The surface this antibody Fv covers on the IRS-type PTB domain of human docking protein 3 takes in an exposed strand edge, an arginine-bearing loop and the end of a helix. Nothing here comes from the bench: both the structures and the effects on binding are computed.

Target: EVGEFPVVVQRTEAATRCQLKGPALLVLGPDAIQLREAKGTQALYSWPYHFLRKFGSDKGVFSFEAGRRCHSGEGLFAFSTPCAPDLCRAVAGAIARQRERLPEL

Starting Fv: VH: QVQLVQSGAEVKKPGASVKVSCKASGYTSTNVDLHWVRQAPGQGLEWMGYIDTSSGYTKYHQNFKDRVTMTRDTSISTAYMELSRLRSDDTAVYYCARDDDDDYSDGVIVYWGQGTTVTVSS VL: DIVMSQSPSSLSASVGDRVTITCKSSQSPGGFEFIDLDLAWYQQKPGKSPKLLIYWIDKRASGVPDRFSGSGSGTDFTLTISSLQPEDFATYYCQQEFRIYTFGQGTKLEIK

The two are predicted to dock like this:
């Protein structure tokens, strides 16, 4: 259940607030997107899928809208990568798998 | 079961203020957003804003930002919405509503009060 | 700000009919081809408060009959009632949250 994607954090208001910039690693877990340092194993942020509002990709950029209850606070986070379409599909797959584990009402 | 019970109907003149209360009962977490949504006669739902009942943080829709104040008193599980400088087009039913303290319903309004009719007429 | 556009504005149908109501989100921050995750549907009967039916596009809320279903992709969403019952005549609203909460304008479902 691990996808790891080298990325470059793009400048957005949310990224600036979180002091995020430059090379990093996006790691897709079963329940969240995690951002880690490019040169280490330190987790910088985690965004649970159920707190995301939108995600997508365009022209080599993957982006998601974080909801208010994310530890990062709300806002748009964007990441440059040549694998943006693959990353977007991987996120869609991870969300679908998480939703299958949630009880239906 | 969460229930939201609102204060009674109000009749006001233009230029006045109104303060509507919303009391929560049943299972009541303070870690929720308590919303105010209004509905003019024959019209749709209009979100006004929310208050985070644990912290007191508020977010208001731009259209109400300079006239609305949302507060709460956690000791009696009650939230309040005050709308000032009333106009005739503020005539509406005002609902309090809240999300659930369940991460999987985040961003969703789950429980609704019965509504409070506010009539603004000269 | 997102505008939520519902279609149709009103609809006449008979008990037993299959009914679909659509909702479209207008805003796409940054020009992205977004996949929206947080669409909800509410039912409101005359003189009553709204009631949550569907959240997260296709999850039914507690106590909602299985004849109600939601679907969608990208920015286009559908509420379906598979076999209309007398108690289903109401107004239906979609809703999303992207920093603020936004409702569609409503779809009134009337008896034919």
């Amino acid at each position: 259940e691990v996808g790891e994607f080298p990325v470059v954090v793009q400048r957005t208001e949310a990224a600036t607030r979180c002091q995020l910039k430059g090379p990093a690693l996006l790691v897709l877990g079963p329940d969240a997107i995690q951002l880690r340092e490019a040169k280490g194993t330190q987790a910088l942020y985690s965004w649970p899928y159920h707190f995301l509002r939108k995600f997508g990709s365009d022209k080599g950029v993957f982006s998601f809208e974080a909801g208010r209850r994310c530890h990062s606070g709300e806002g748009l986070f964007a990441f440059s990568t040549p694998c943006a379409p693959d990353l977007c599909r991987a996120v869609a797959g991870a969300i679908a798998r998480q939703r299958e584990r949630l009880p239906e009402l | 079961q969460v229930q939201l019970v609102q204060s009674g109907a109000e009749v006001k003149k233009p230029g006045a203020s109104v303060k509507v209360s919303c009391k929560a009962s049943g299972y009541t977490s303070t870690n929720v957003d308590l919303h105010w949504v209004r509905q003019a006669p024959g019209q749709g739902l209009e979100w006004m804003g929310y208050i985070d009942t644990s912290s007191g943080y508020t977010k208001y829709h731009q259209n109400f930002k300079d006239r609305v104040t949302m507060t709460r008193d956690t000791s009696i599980s009650t939230a309040y919405m005050e709308l000032s400088r009333l106009r005739s087009d503020d005539t509406a039913v005002y609902y309090c509503a809240r999300d659930d303290d369940d991460d999987y319903s985040d961003g969703v309004i789950v429980y609704w009060g019965q509504g409070t009719t506010v009539t603004v007429s000269s | 700000d997102i505008v939520m556009s519902q279609s149709p504005s009103s609809l006449s149908a008979s008990v037993g009919d299959r009914v679909t109501i659509t909702c479209k989100s207008s805003q796409s921050p940054g020009g992205f081809e977004f996949i929206d995750l947080d669409l909800a549907w509410y039912q409101q009967k005359p003189g009553k408060s709204p009631k949550l039916l569907i959240y997260w596009i296709d999850k039914r809320a507690s106590g909602v009959p299985d004849r109600f279903s939601g679907s969608g992709s990208g920015t286009d969403f559908t509420l379906t009632i598979s076999s209309l019952q007398p108690e289903d005549f109401a107004t239906y609203y979609c809703q999303q949250e992207f920093r603020i909460y936004t409702f569609g304008q409503g779809t009134k479902l009337e008896i034919k």

Binder residues carry H: or L: for the heavy or light chain, and target residues have no prefix. Numbering is sequential along each chain.

## Design 1: three neighbours in CDR-L3

The substitutions are E to D at position L:97, F to S at L:98 and R to L at L:99. The old residues respectively pair with R53, rest against K54 and pair with E65.

Predicted affinity is higher, and this becomes the running best. L:S98 hydrogen-bonds to K54 and E65, and the L:L99 backbone bonds to E65, while L:D97 only grazes R53. A small hydroxyl may suit this charged patch better than a phenyl ring, though no substitution is isolated.

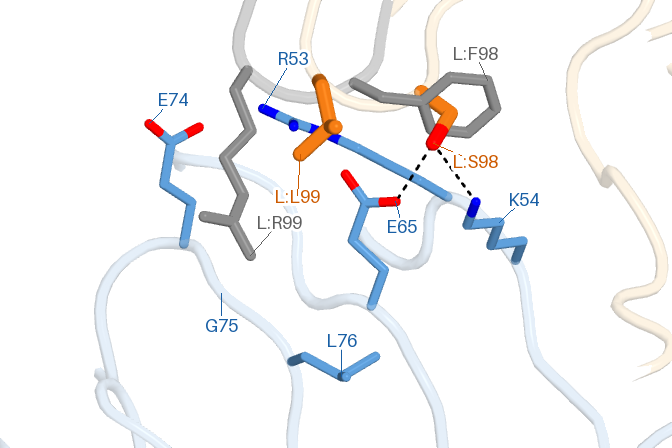
F to S at L:98 and R to L at L:99 near R53, K54 and E65, with old side chains gray, new ones orange and target residues blue. These views use one predicted model apiece and draw its polar contacts as dashes; only those that persist from model to model count as bonds in the text.

## Design 2: CDR-H3 and CDR-L1

This combines D to E at position H:106, F to W at L:34 and D to I at L:36. H:D106 touches F51 and pairs with R69, L:F34 lies against K54, F55, S63 and L76, and L:D36 makes little contact.

Predicted affinity is about the same, so none is kept. H:E106 pairs with R53 and bonds to the R68 and R69 backbone, while L:W34 misses L76 and L:I36 stays peripheral. Gains and losses may cancel.

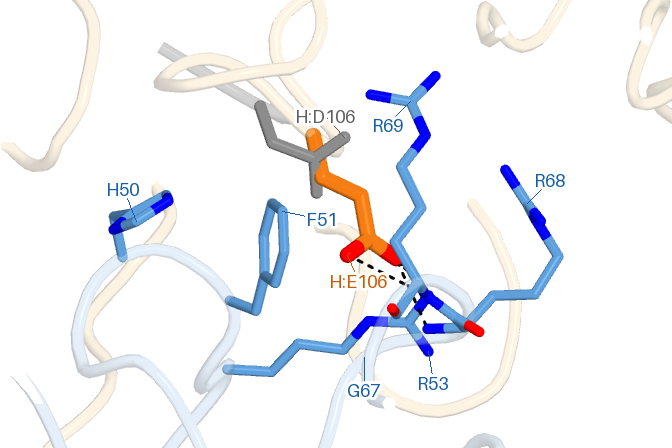
D to E at H:106 among F51, R53, R68 and R69.

## Design 3: valine at L:35

I to V at position L:35 trims a residue that sits against F55 and shares a backbone hydrogen bond with it.

Expected affinity hardly moves, and isoleucine stays. Valine preserves both contacts, so the extra carbon seems dispensable.

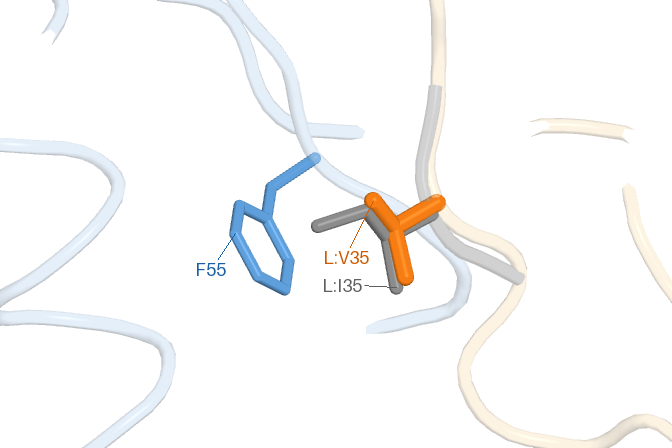
I to V at L:35 beside F55.

## Design 4: H:50 and L:35

Y to Q at position H:50 replaces a ring that touches and hydrogen-bonds to R68. With it comes I to E at L:35, against F55.

The pair is expected to reduce affinity and is dropped. H:Q50 scarcely reaches R68, while L:E35 retains the F55 contacts. A looser hold on the arginine, a charge beside a nonpolar ring, or both could be responsible.

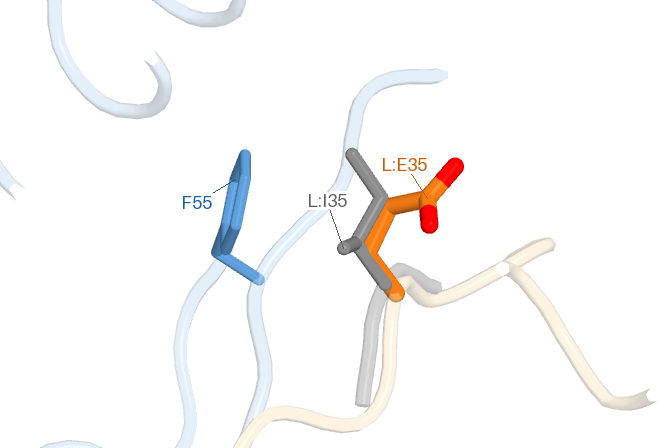
I to E at L:35 beside F55.

## Design 5: H:33 and H:104

D to Y at position H:33 replaces the acid pairing with R68 and R69, and Y to P at H:104 replaces a ring touching H50 and L102.

Predicted affinity is lower, so the running best stands. H:Y33 leans on R68, which loses its bonds to H:Y50 and H:D52 but pairs with H:D99. H:P104 meets H50 and L105. The cost may lie in the rearranged arginine network or in proline's constraint on the loop.

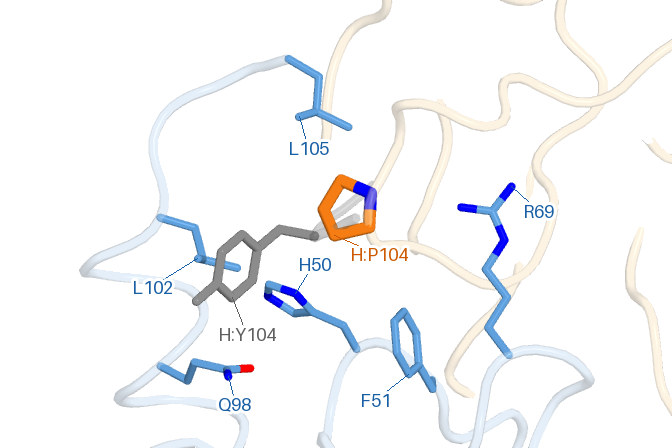
Y to P at H:104 near H50, L102 and L105.

## Design 6: H:104 and L:35

Y to P at position H:104 now accompanies I to V at L:35. The tyrosine touches H50 and L102, and the isoleucine F55.

This design is expected to reduce affinity sharply and is discarded. H:P104 contacts only P103, while valine still holds F55. Since valine alone is neutral, proline is the likelier cause, perhaps by removing aromatic surface and reshaping CDR-H3.

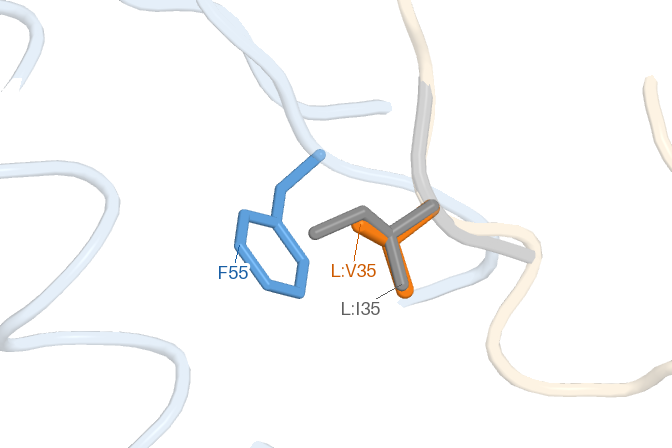
I to V at L:35, shown with F55.

## Design 7: three separate loops

The substitutions are D to T at position H:99, K to F at L:59 and L to R at L:99. The first two old residues merely brush R69 and R99, respectively, while L:L99 engages E65.

Predicted affinity is far lower, and nothing carries forward. H:T99 bonds to R69 and L:F59 meets R99 and L102, but L:R99 lands near K54 and the binder shifts. Repulsion between those positive charges plausibly contributes, although the three effects cannot be separated.

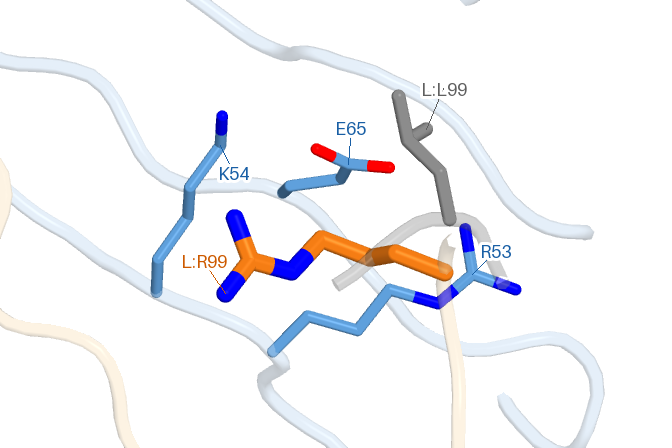
L to R at L:99 near R53, K54 and E65.

## Design 8: two light-chain glutamates

L to E at position L:37 comes with D to E at L:97. The leucine nestles among L52, R53, K54, F55 and I95 and pairs with the R53 backbone. The aspartate hardly reaches R53.

Expected affinity falls steeply, leaving the running best in place. L:E37 trades that packing and strand pairing for a salt bridge to R99, and L:E97 remains marginal. One ion pair probably cannot replace a well-seated hydrophobic anchor.

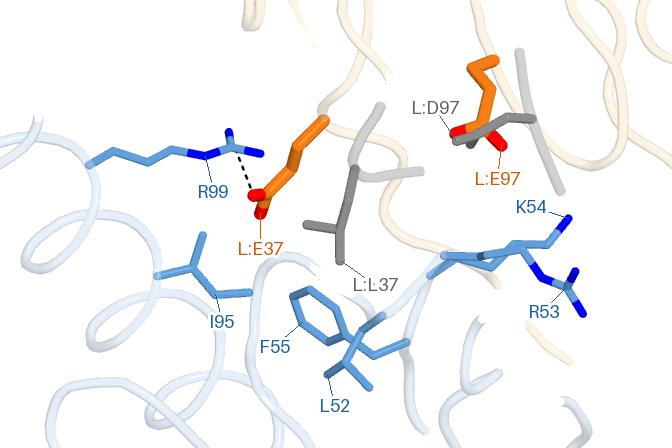
L to E at L:37 and D to E at L:97, with L52, R53, F55, I95 and R99.

## Design 9: glutamate at H:106

D to E at position H:106 appears alone, lengthening the acid that touches F51 and pairs with R69.

Predicted affinity is lower, so aspartate stays. Glutamate touches F51 and R69, but its salt bridge goes to R53. That exchange does not clearly explain the loss, which the accompanying substitutions may offset in design 2.

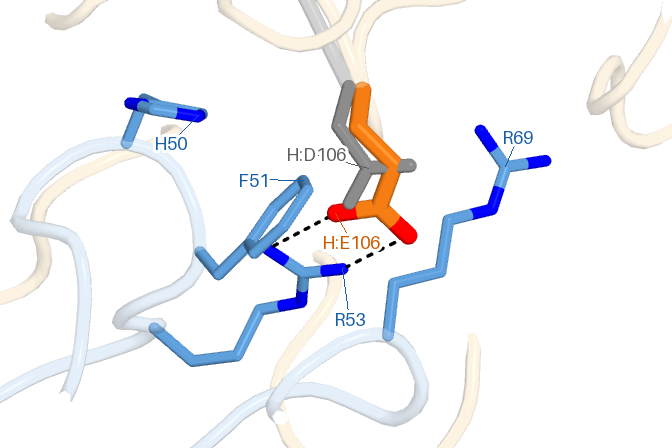
D to E at H:106 with H50, F51, R53 and R69.

## Design 10: two positions in CDR-L1

F to W at position L:34 enlarges the ring over K54, F55, S63 and L76, and D to A at L:38 removes an acid paired with R99.

Together they are expected to enhance affinity, giving a new running best. L:W34 adds G56 to its contacts, and L:A38 sits against R53 with a backbone-to-backbone hydrogen bond. Broader coverage and longer strand pairing could both help, but neither substitution is tested alone.

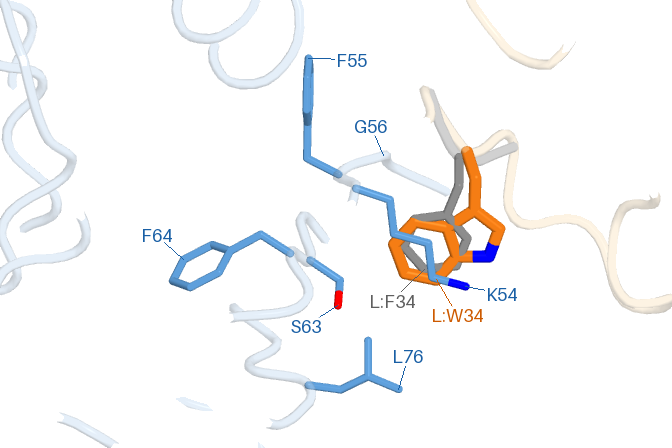
F to W at L:34 over K54, F55, G56, S63 and L76.

## Design 11: glutamine at H:57

Y to Q at position H:57 replaces a ring that now only skims R68.

Predicted affinity is essentially unchanged, and tyrosine is retained. Glutamine finds no lasting contact, which suggests this position contributes little here.

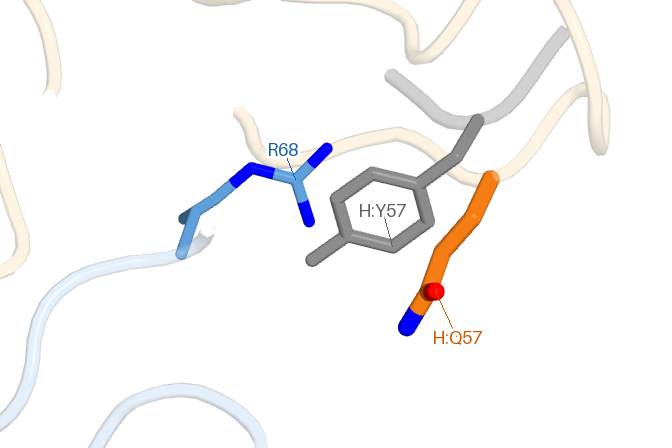
Y to Q at H:57 near R68.

## Design 12: glutamate at L:97

D to E at position L:97 extends an acid that, in the running best, touches R53 and forms a salt bridge with it.

Expected affinity stays level, so aspartate remains. Glutamate makes the same contacts, and either length apparently serves. This points to L:E37 as the problem in design 8, although the background differs.

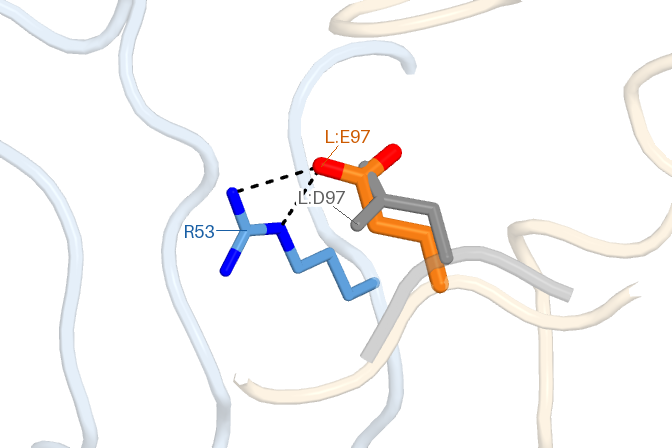
D to E at L:97 beside R53.

## Design 13: glutamate at L:35

I to E at position L:35 is now made alone, at the residue lying against F55 and bonded to its backbone.

The substitution is expected to reduce affinity and is not kept. Both contacts survive, though H:D106 loses a salt bridge to R53. Given that valine is tolerated, the likely cost is stripping water from a carboxylate beside a nonpolar ring.

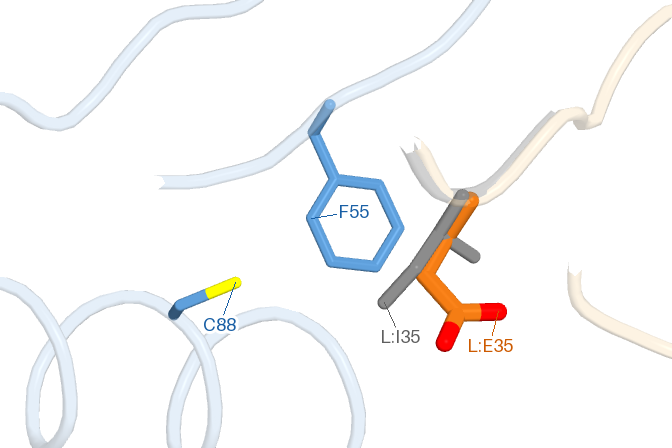
I to E at L:35 near F55 and C88.

## Design 14: isoleucine at L:32

F to I at position L:32 replaces a ring spanning G56, S57, D58, V61 and S63.

Predicted affinity is slightly higher, making this the running best. Isoleucine touches only G56, S57 and D58, while L:L99 regains its packing against E65. The smaller side chain may settle more easily, but the contacts offer no firm explanation.

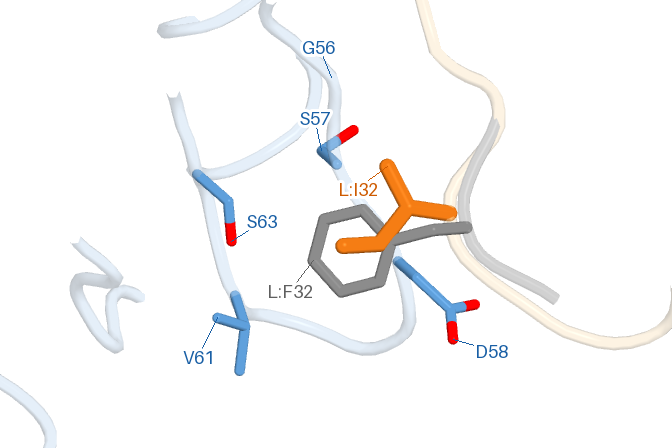
F to I at L:32 with G56, S57, D58, V61 and S63.

## Design 15: H:106, L:31 and L:98

This combines D to I at position H:106, G to S at L:31 and S to K at L:98. H:D106 now pairs with R53 and bonds to the H50, R68 and R69 backbone. L:G31 brushes D58, and L:S98 bonds to K54 and E65.

Predicted affinity is far lower, and the design is set aside. No reliable binding arrangement emerges, so new contacts cannot be assigned. Losing a well-connected acid and placing lysine near K54 are both plausible causes.

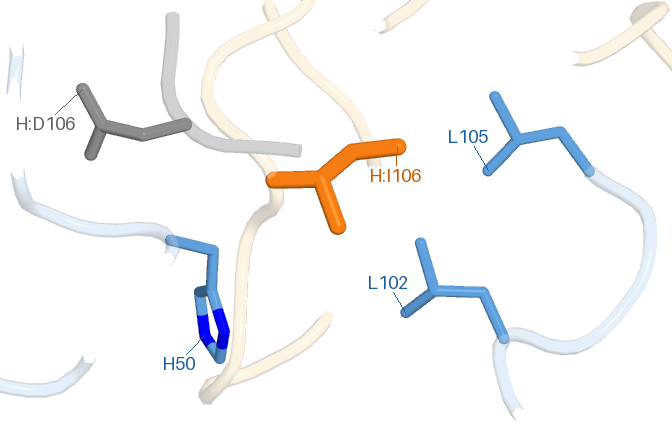
D to I at H:106, with the old binder superimposed on the new pose and H50, L102 and L105 drawn.

## Design 16: CDR-H1 and CDR-H3

The substitutions are N to D at position H:31, D to W at H:33 and S to W at H:105. The old residues respectively hydrogen-bond to R69, pair with R68 and touch H50.

There is little change in predicted affinity, and the running best holds. H:W33 covers R68 and R69, and H:W105 reaches H50, L102 and L105. However, H:D31 disengages and R68 loses its bonds to H:Y50 and H:D52, so added packing may simply balance lost polar contacts.

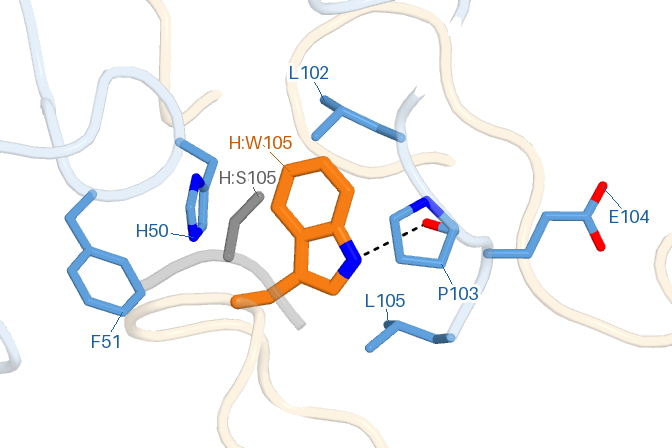
S to W at H:105 near H50, L102, P103 and L105.

## What the predictions favor

Design 14 is the overall best, with far higher predicted affinity than the start. It carries L:I32, L:W34, L:A38, L:D97, L:S98 and L:L99, with the heavy chain unchanged.

Final Fv: VH: QVQLVQSGAEVKKPGASVKVSCKASGYTSTNVDLHWVRQAPGQGLEWMGYIDTSSGYTKYHQNFKDRVTMTRDTSISTAYMELSRLRSDDTAVYYCARDDDDDYSDGVIVYWGQGTTVTVSS VL: DIVMSQSPSSLSASVGDRVTITCKSSQSPGGIEWIDLALAWYQQKPGKSPKLLIYWIDKRASGVPDRFSGSGSGTDFTLTISSLQPEDFATYYCQQDSLIYTFGQGTKLEIK

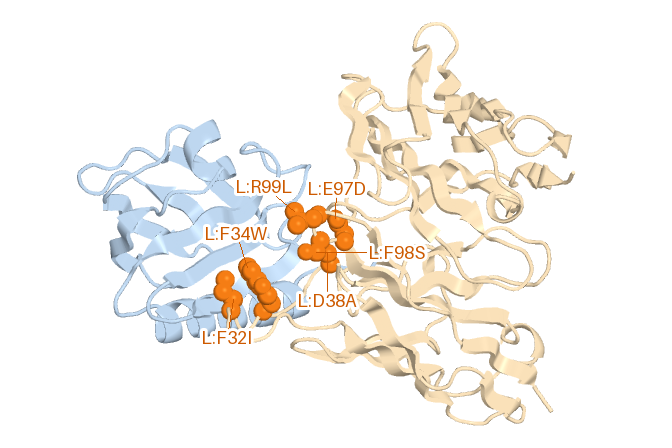
The final complex, with the target pale blue, the binder pale orange and side chains that differ from the start as orange spheres.

The predictions favor a CDR-L1 that pairs with the R53 to F55 strand through the backbone of L:35, L:37 and L:38. That goes with isoleucine or valine at L:35, leucine at L:37, and tryptophan at L:34 together with alanine at L:38. Isoleucine has a slight edge at L:32. In CDR-L3, either acid at L:97 serves R53, while serine and leucine at L:98 and L:99 jointly suit K54 and E65.

On the heavy chain, they favor keeping aspartate at H:106, tyrosine at H:104 and the polar partners of R68 at H:33, H:50 and H:52, although one tryptophan-rich alternative does about as well. Avoid glutamate at L:35 or on its own at H:106. On the less direct evidence of combined substitutions, also avoid a charge at L:37, proline at H:104, isoleucine at H:106 and positive side chains near K54.